Variants of a nanobody against a Moraxella Fis-like protein

The starting design is a nanobody (VHH) that lies across the helices and adjoining loops of a putative Fis-like DNA-binding protein from Moraxella. All structures and binding outcomes described here are computed predictions, and none comes from an assay.

Target, possibly a single domain of the protein: MIDYTKTPDQPLSVYVEHAVQKFFENADTEHAGRLYEVFLHDLEQSLFAATLRHTNGNQSKTAELLGMNRGTLRTKLKFHGLI

Starting binder: QWQLVESGGGLVQAGGSLRLSCTASGFTVSSNRMAWYRQTAGNEREWVAFIYRKGYLIYAKSVKGRFTISRDNAKNTVYLQMNSLKPEDTAVYYCATRRVSWRIEENKDYWGQGTPVTVSS

Predicted complex (target, then binder):
């Protein structure tokens, strides 16, 4: 669990890089085959939950902040069980 | 209310096999990422295997080629088939999932009670 309040200011990419490095250190990747989709699932779920929390549940504002079509966002939110 | 109940643990000789089961209630296993973790005495829980909603499987290196996670949607149950067991696999095994919500107070990890596995040399 990353705790942004306990680390120096760094771009999000540094935290993502570290998380991916730890994944490859511990995971069997010879049989994975779909790691992009696995990573994307985890990133989307967290990104959408956090952004929707920031907008106090406002789906239209969330779509605007993320630069996403509102219909597309709503479909992904339903998929992740966030609505 | 979301609940997870594990079964199938026990004592087994090295090289043996066990199948753990985790039956869920209050939600469907096919709609959530399901996980097996294990915990040895004095250590934090460590993940062992994940099964994602679309059926993608992820295993820890330590169980490579020996453990298989699967699910039976009709029984709302997740399995961990453990083959070629080693003394190092001795642990309490937990079934887990996370309920993710944009409302922070509704985020919650759910764990089963744990099922102990002992692998004797």
């Amino acid at each position: 669990m990353i705790d942004y309040t306990k680390t120096p200011d760094q771009p999000l990419s540094v935290y993502v890089e570290h998380a991916v490095q730890k994944f490859f250190e511990n995971a069997d990747t010879e049989h994975a085959g779909r790691l992009y989709e696995v990573f994307l699932h985890d990133l989307e779920q967290s990104l959408f939950a956090a952004t929707l929390r920031h907008t106090n549940g406002n789906q239209s504002k969330t779509a605007e902040l993320l630069g996403m079509n509102r219909g597309t966002l709503r479909t992904k939110l339903k998929f992740h069980g966030l609505i | 209310q979301w609940q997870l109940v594990e079964s199938g643990g026990g004592l087994v000789q090295a090289g043996g096999s066990l199948r753990l089961s985790c039956t869920a209630s209050g939600f469907t296993v096919s709609s959530n990422r399901m996980a097996w973790y294990r915990q040895t005495a004095g250590n934090e829980r460590e993940w062992v295997a994940f099964i994602y909603r679309k059926g993608y499987l992820i295993y820890a290196k330590s169980v490579k080629g020996r453990f298989t996670i699967s699910r039976d949607n009709a029984k709302n149950t997740v399995y961990l088939q453990m083959n070629s067991l080693k003394p190092e696999d001795t642990a309490v095994y937990y079934c887990a999932t996370r309920r993710v919500s944009w409302r922070i107070e509704e985020n919650k990890d759910y764990w089963g009670q744990g099922t102990p596995v002992t692998v004797s040399s």

Numbering is sequential along each chain and follows no antibody scheme. In CDR1, binder R33 forms a salt bridge with target D42. In CDR2, Y52 hydrogen-bonds to the same aspartate and rests against target V38 and H41. Binder Y56 covers target R34, E37 and V38, while binder R53 and K54 meet target F79. In CDR3, W102 lies against target A49, L52, R53, N56 and G57. Framework residues W47, K61 and K64 engage the target between F24 and E30. Each variant is made from, and compared with, the best design so far, called the incumbent.

What the CDR2 variant Y52Q/R53W does to predicted binding is essentially nothing. Glutamine keeps contact with target V38 but loses H41 and D42. Tryptophan gives up the arginine's hydrogen bond to the target F79 backbone and lies against H41 and F79, which may offset the lost tyrosine. The starting design remains the incumbent.

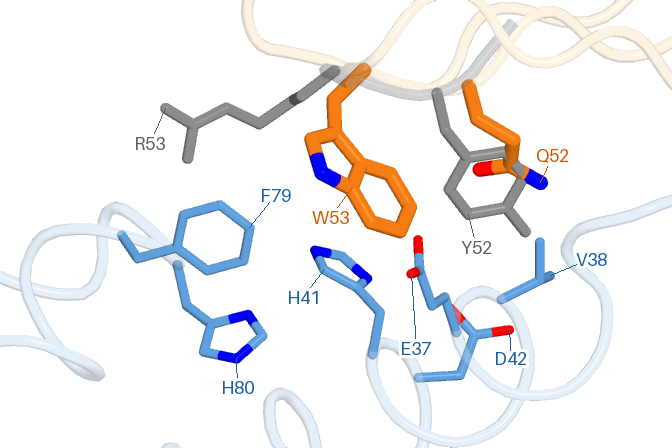
Y52Q/R53W is shown with old side chains in gray, new ones in orange, and target residues including V38, H41, D42 and F79 in blue. The close-ups each come from a single predicted structure, whose polar contacts are dashed; the text goes by what most predictions agree on, which may be fewer bonds.

With R53P/N107D, predicted binding goes up sharply. Proline in CDR2 trades the hydrogen bond to the target F79 backbone for compact packing against H41 and F79. In CDR3, N107 only grazes target R53, whereas the negatively charged aspartate forms a salt bridge with it. Hydrogen bonds also appear from binder W102 to the target L82 backbone and between the binder I104 backbone and target R53. Neither mutation can be credited alone, and both pass into the new incumbent.

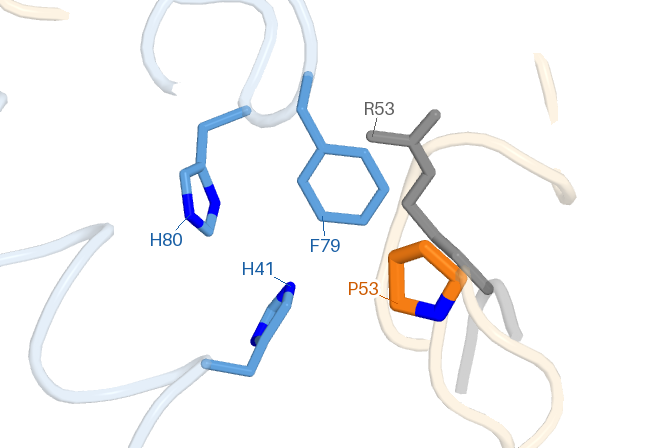
R53P is shown beside target H41, F79 and H80.

As long as Y52M/P53T/S101E is included, the binder is expected to fall far short of the incumbent. Methionine retains only target H41, and threonine scarcely reaches target F79. In CDR3, E101 loses the backbone hydrogen bond to target R53. New salt bridges from binder K54 and K64 apparently cannot make up for these losses.

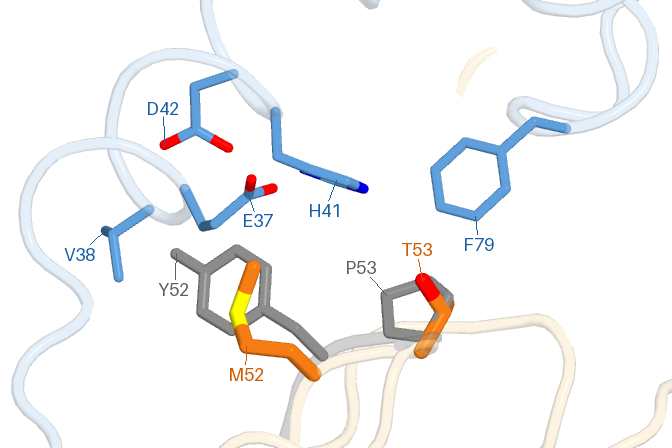
Y52M/P53T is shown with target V38, H41, D42 and F79.

The effect of Y52R/S101L/D107E is to reduce predicted binding greatly. No reliable bound structure emerges, so the new contacts are unknown. The replaced residues had formed polar links to target D42 and R53, and disturbing both sites may be too costly.

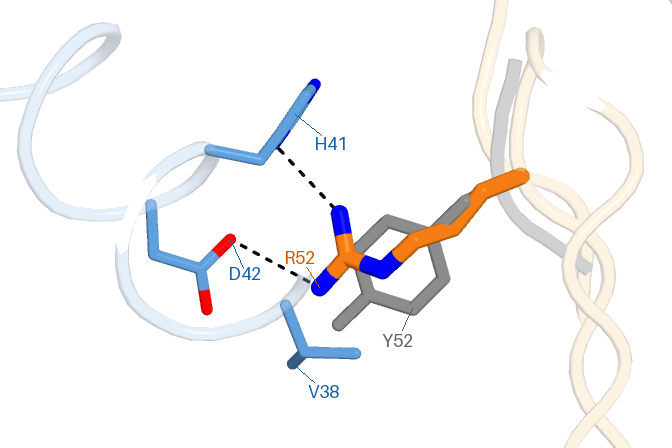
Y52R is shown near target V38, H41 and D42.

If Y56L/S101Y is introduced, predicted binding drops steeply. Leucine still covers target R34, E37 and V38, while Y101 keeps the backbone hydrogen bond to target R53 and adds contact with L82. These contacts do not explain the loss.

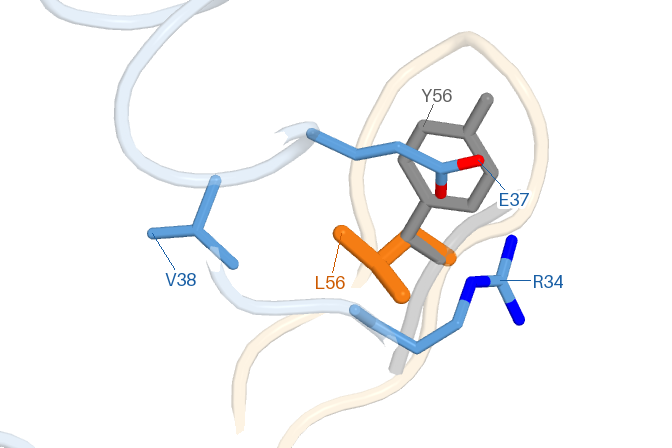
Y56L is shown against target R34, E37 and V38.

A binder carrying P53T/I104P is expected to underperform the incumbent. Threonine holds target F79 but loses H41. In CDR3, P104 touches target R53 without the former backbone hydrogen bond, and binder W102 loses its bond to target L82. Either reduced CDR2 packing or proline's constraint on CDR3 could be responsible.

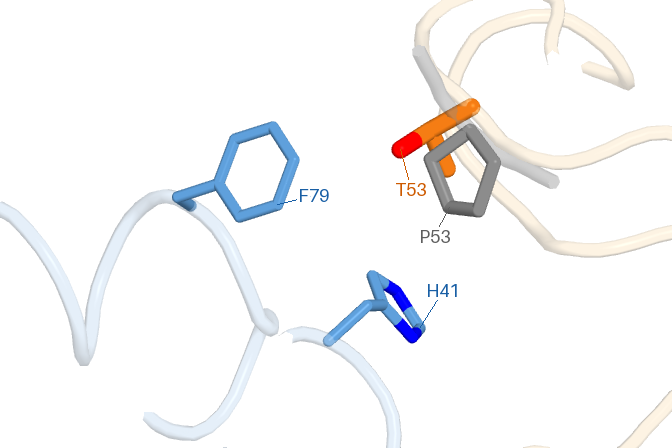
P53T is shown next to target H41 and F79.

What R33N/W102L does to modelled binding is weaken it greatly. The short, neutral asparagine loses the salt bridge with target D42. Leucine keeps contact with target L52 and makes a backbone hydrogen bond to target R53, but leaves much of the tryptophan's patch uncovered. Both losses plausibly contribute.

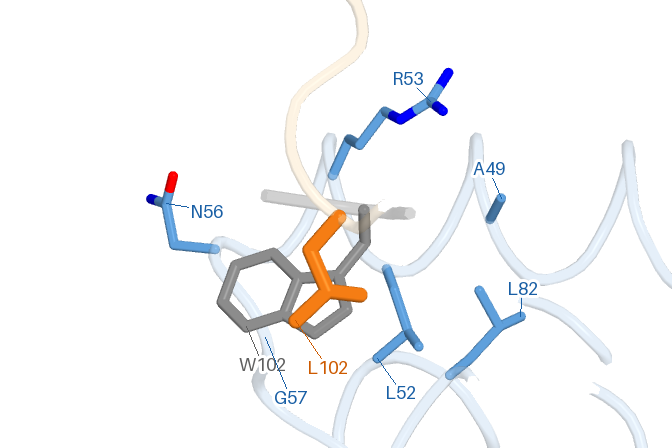
W102L is shown with target A49, L52, R53, N56 and G57.

With R33H/S101D/W102M, predicted binding goes far down, and the binder cannot be placed with confidence. Histidine is mostly uncharged and is probably a poor partner for target D42, while methionine lacks the broad face of tryptophan. Their effects cannot be separated from that of the added aspartate.

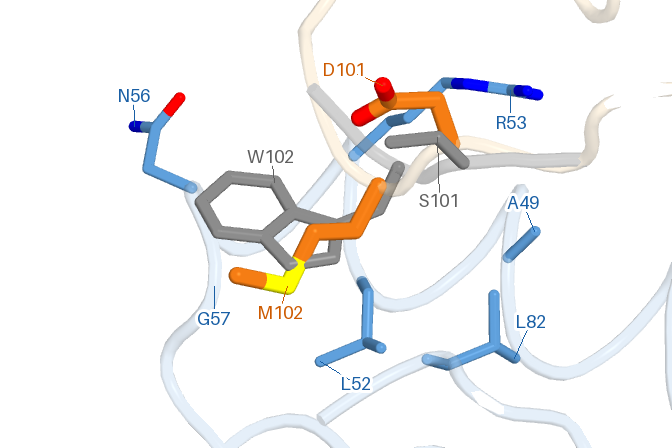
S101D/W102M is shown near target A49, L52, R53 and L82.

As long as P53R/W102Y is present, the binder is predicted to trail the incumbent by a wide margin. The restored arginine regains its hydrogen bond to the target F79 backbone and touches H80, but loses the proline's packing. Tyrosine reaches target L52, R53 and G57 while losing A49, N56 and the bond to L82. A smaller aromatic ring may be insufficient here, although the reversion could also account for the decline.

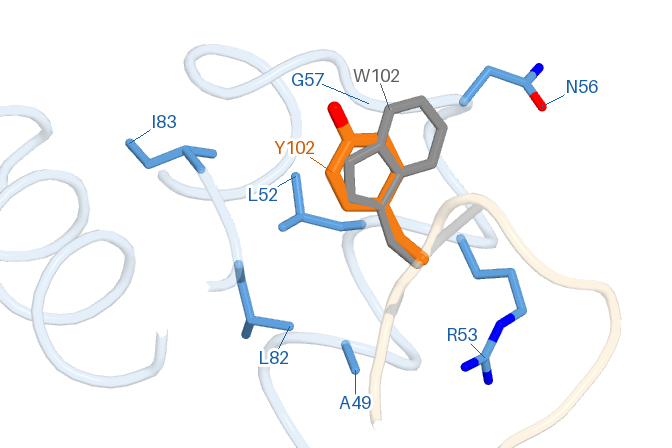
W102Y is shown with target A49, L52, R53, N56, G57 and L82.

The R33T/Y52R/Y56D variant reduces predicted binding severely. It yields no dependable pose from which to read contacts. It replaces the binder's salt-bridge and hydrogen-bond partners for target D42 and removes aromatic packing around V38, which together offer a likely cause.

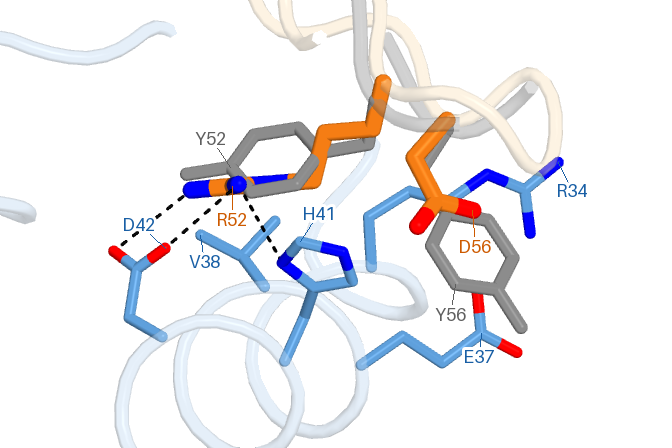
Y52R/Y56D is shown near target R34, E37, V38, H41 and D42.

If Y52F/Y56D is made, predicted binding stays put, and the incumbent is retained. Phenylalanine preserves packing against target V38 and H41 but has no hydroxyl to offer D42. Binder D56 gives up target E37 and forms a salt bridge with R34, while binder K54 pairs with E37. These charge pairs may balance the lost hydrogen bond.

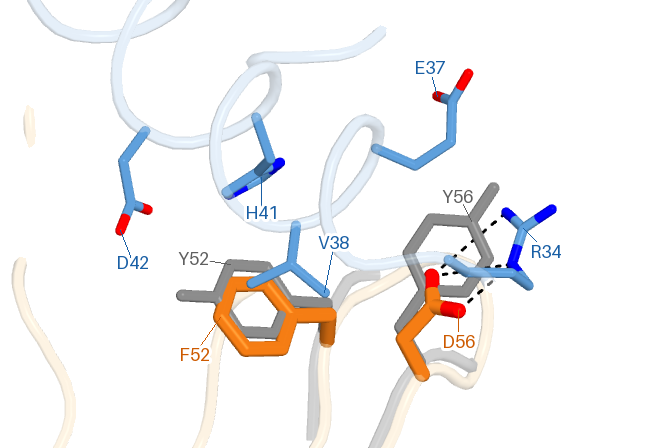
Y52F/Y56D is shown with target R34, E37, V38, H41 and D42.

With Y52I alone, the binder is expected to perform far below the incumbent. The branched side chain meets target E37 and V38 and loses both H41 and the hydrogen bond to D42. Binder Y56 also leaves target V38. Despite new salt bridges elsewhere, isoleucine appears to fit this helical surface much less well than tyrosine.

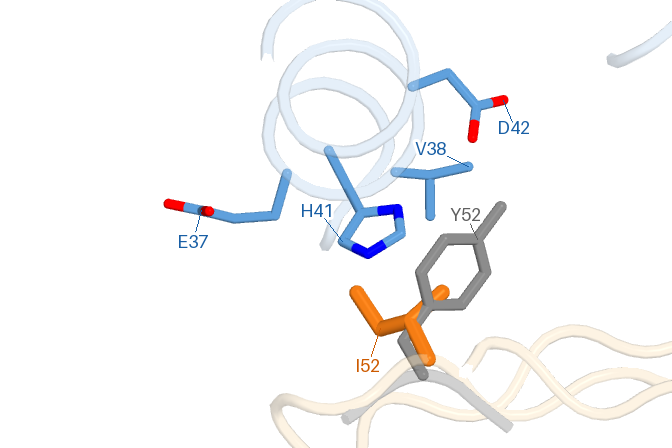
Y52I is shown beside target E37, V38, H41 and D42.

What Y52N/W102T does to computed binding is cut it sharply. No trustworthy arrangement of the complex is found. Small polar residues replace large aromatics in both CDR2 and CDR3, probably removing too much packing surface.

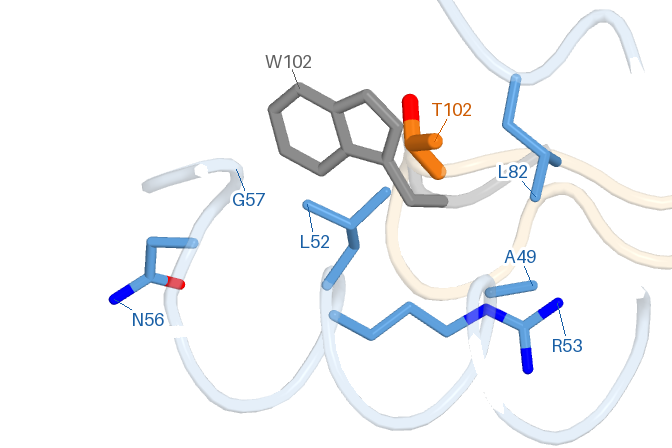
W102T is shown near target A49, L52, R53, N56 and G57.

If E106D is made in CDR3, predicted binding goes up, and this variant becomes the incumbent. Neither glutamate nor the shorter aspartate contacts the target consistently. Binder I104 now rests against target R53 in place of its backbone hydrogen bond, and W102 loses its bond to target L82. An indirect effect on loop shape is possible, but the contacts leave the gain unexplained.

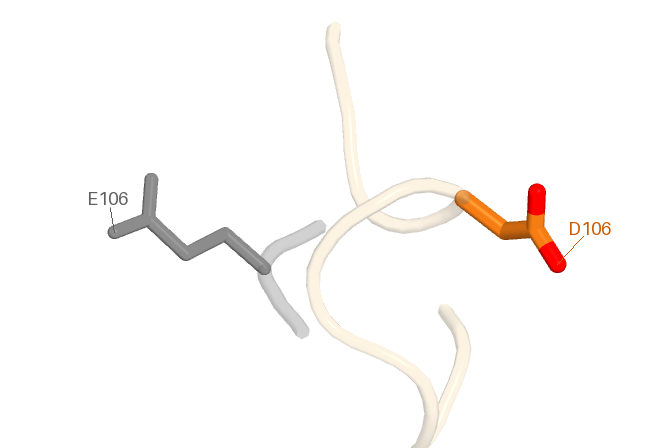
E106D is shown with the old binder laid onto the new pose and no target residue close enough to draw.

With R33K/D106E/D109S included, the binder is predicted to outbind the incumbent. Lysine preserves the positive charge and the salt bridge with target D42. CDR3 positions 106 and 109 make no lasting target contact before or after, so the source of the gain is unclear. All three mutations are carried forward, returning position 106 to its original glutamate.

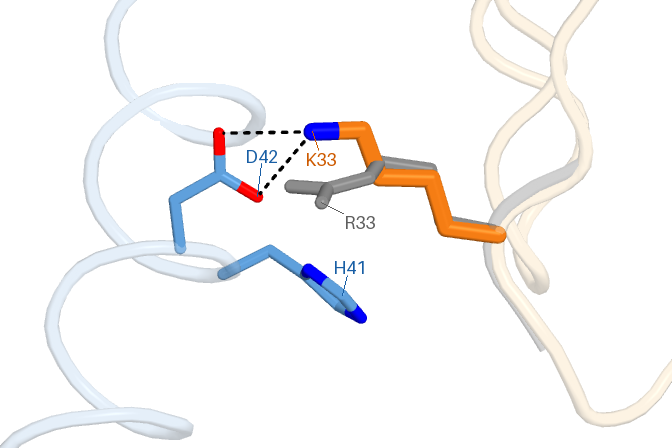
R33K is shown beside target H41 and D42.

The effect of Y59W, in CDR2, is to lower predicted binding. The main-chain hydrogen bond with target D28 survives, and the larger ring adds contact with target H31, but binder Y56 loses target V38. The extra bulk may shift neighbouring packing unfavorably.

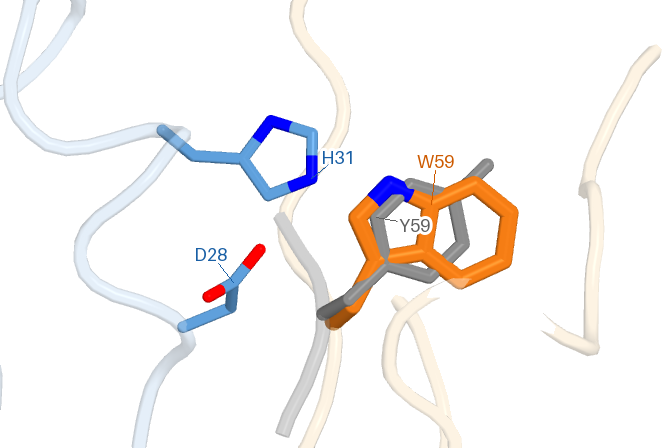
Y59W is shown with target D28 and H31.

If Y52H is introduced, predicted binding falls steeply. Histidine still meets target V38 and H41 but loses the hydrogen bond to D42. Binder P53, I58 and K64 also lose packing against target F79, V38 and E30, respectively. The tolerated variants containing Y52F or Y52Q lack that hydrogen bond too, so its loss alone may not explain the decline.

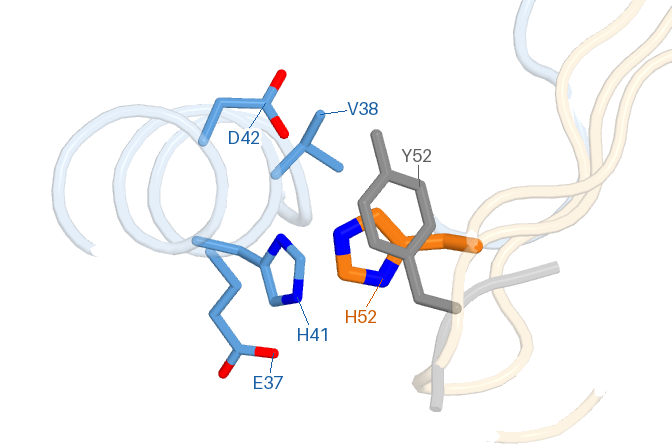
Y52H is shown against target E37, V38, H41 and D42.

As long as S101P is included, the binder is expected to underperform the incumbent. The backbone hydrogen bond to target R53 persists, and the contacts reveal no cause. Proline may restrict CDR3 unfavorably next to W102.

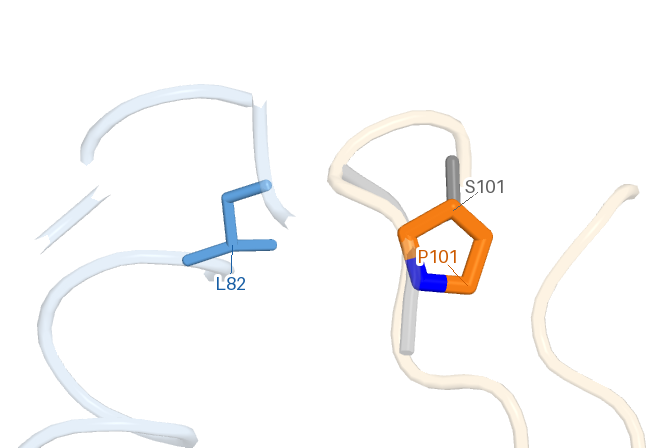
S101P is shown near target L82.

What Y59D does to predicted binding is essentially nothing, and the incumbent stands. The hydrogen bond with target D28 joins the two backbones and survives removal of the ring, suggesting that this position does not need an aromatic side chain.

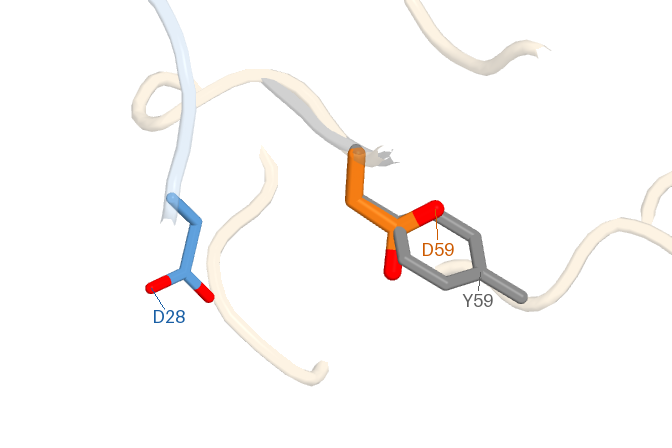
Y59D is shown beside target D28.

The best design overall carries R33K/R53P/N107D/D109S. It is predicted to bind far better than the starting design, and its interface is modelled with confidence.

Final binder: QWQLVESGGGLVQAGGSLRLSCTASGFTVSSNKMAWYRQTAGNEREWVAFIYPKGYLIYAKSVKGRFTISRDNAKNTVYLQMNSLKPEDTAVYYCATRRVSWRIEEDKSYWGQGTPVTVSS

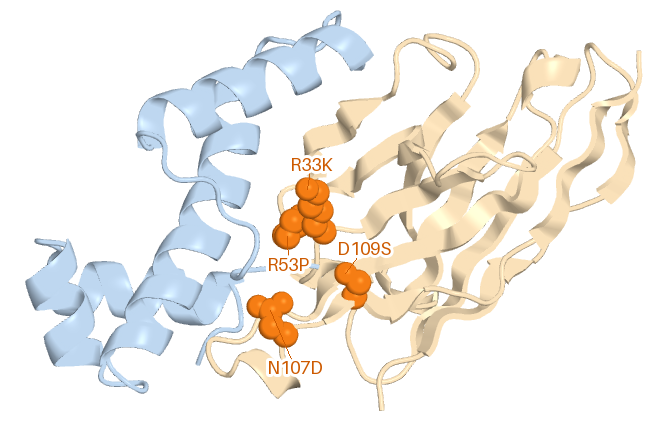
The whole final complex is shown with the target in pale blue, the binder in pale orange, and side chains that differ from the start as orange spheres.

For this target, the predictions favor aromatic packing flanked by complementary charges. The clearest preference is for tyrosine at binder position 52, against target V38, H41 and D42. Tryptophan appears preferred at 102, spanning the target patch from A49 to G57, although it is only ever replaced alongside other residues. The favored combination also has lysine or arginine at 33 facing target D42, aspartate at 107 facing target R53, and proline at 53 against target H41 and F79. It retains serine at 101 and the framework contacts of W47, K61 and K64. Serine at 109 accompanies a gain but has no demonstrated role of its own.

Aspartate is tolerated at binder position 59, and at 56 when paired with Y52F. The predictions argue against isoleucine or histidine at 52, proline at 101 and tryptophan at 59. Less directly, they also disfavor smaller side chains at 102 and loss of the positive charge at 33.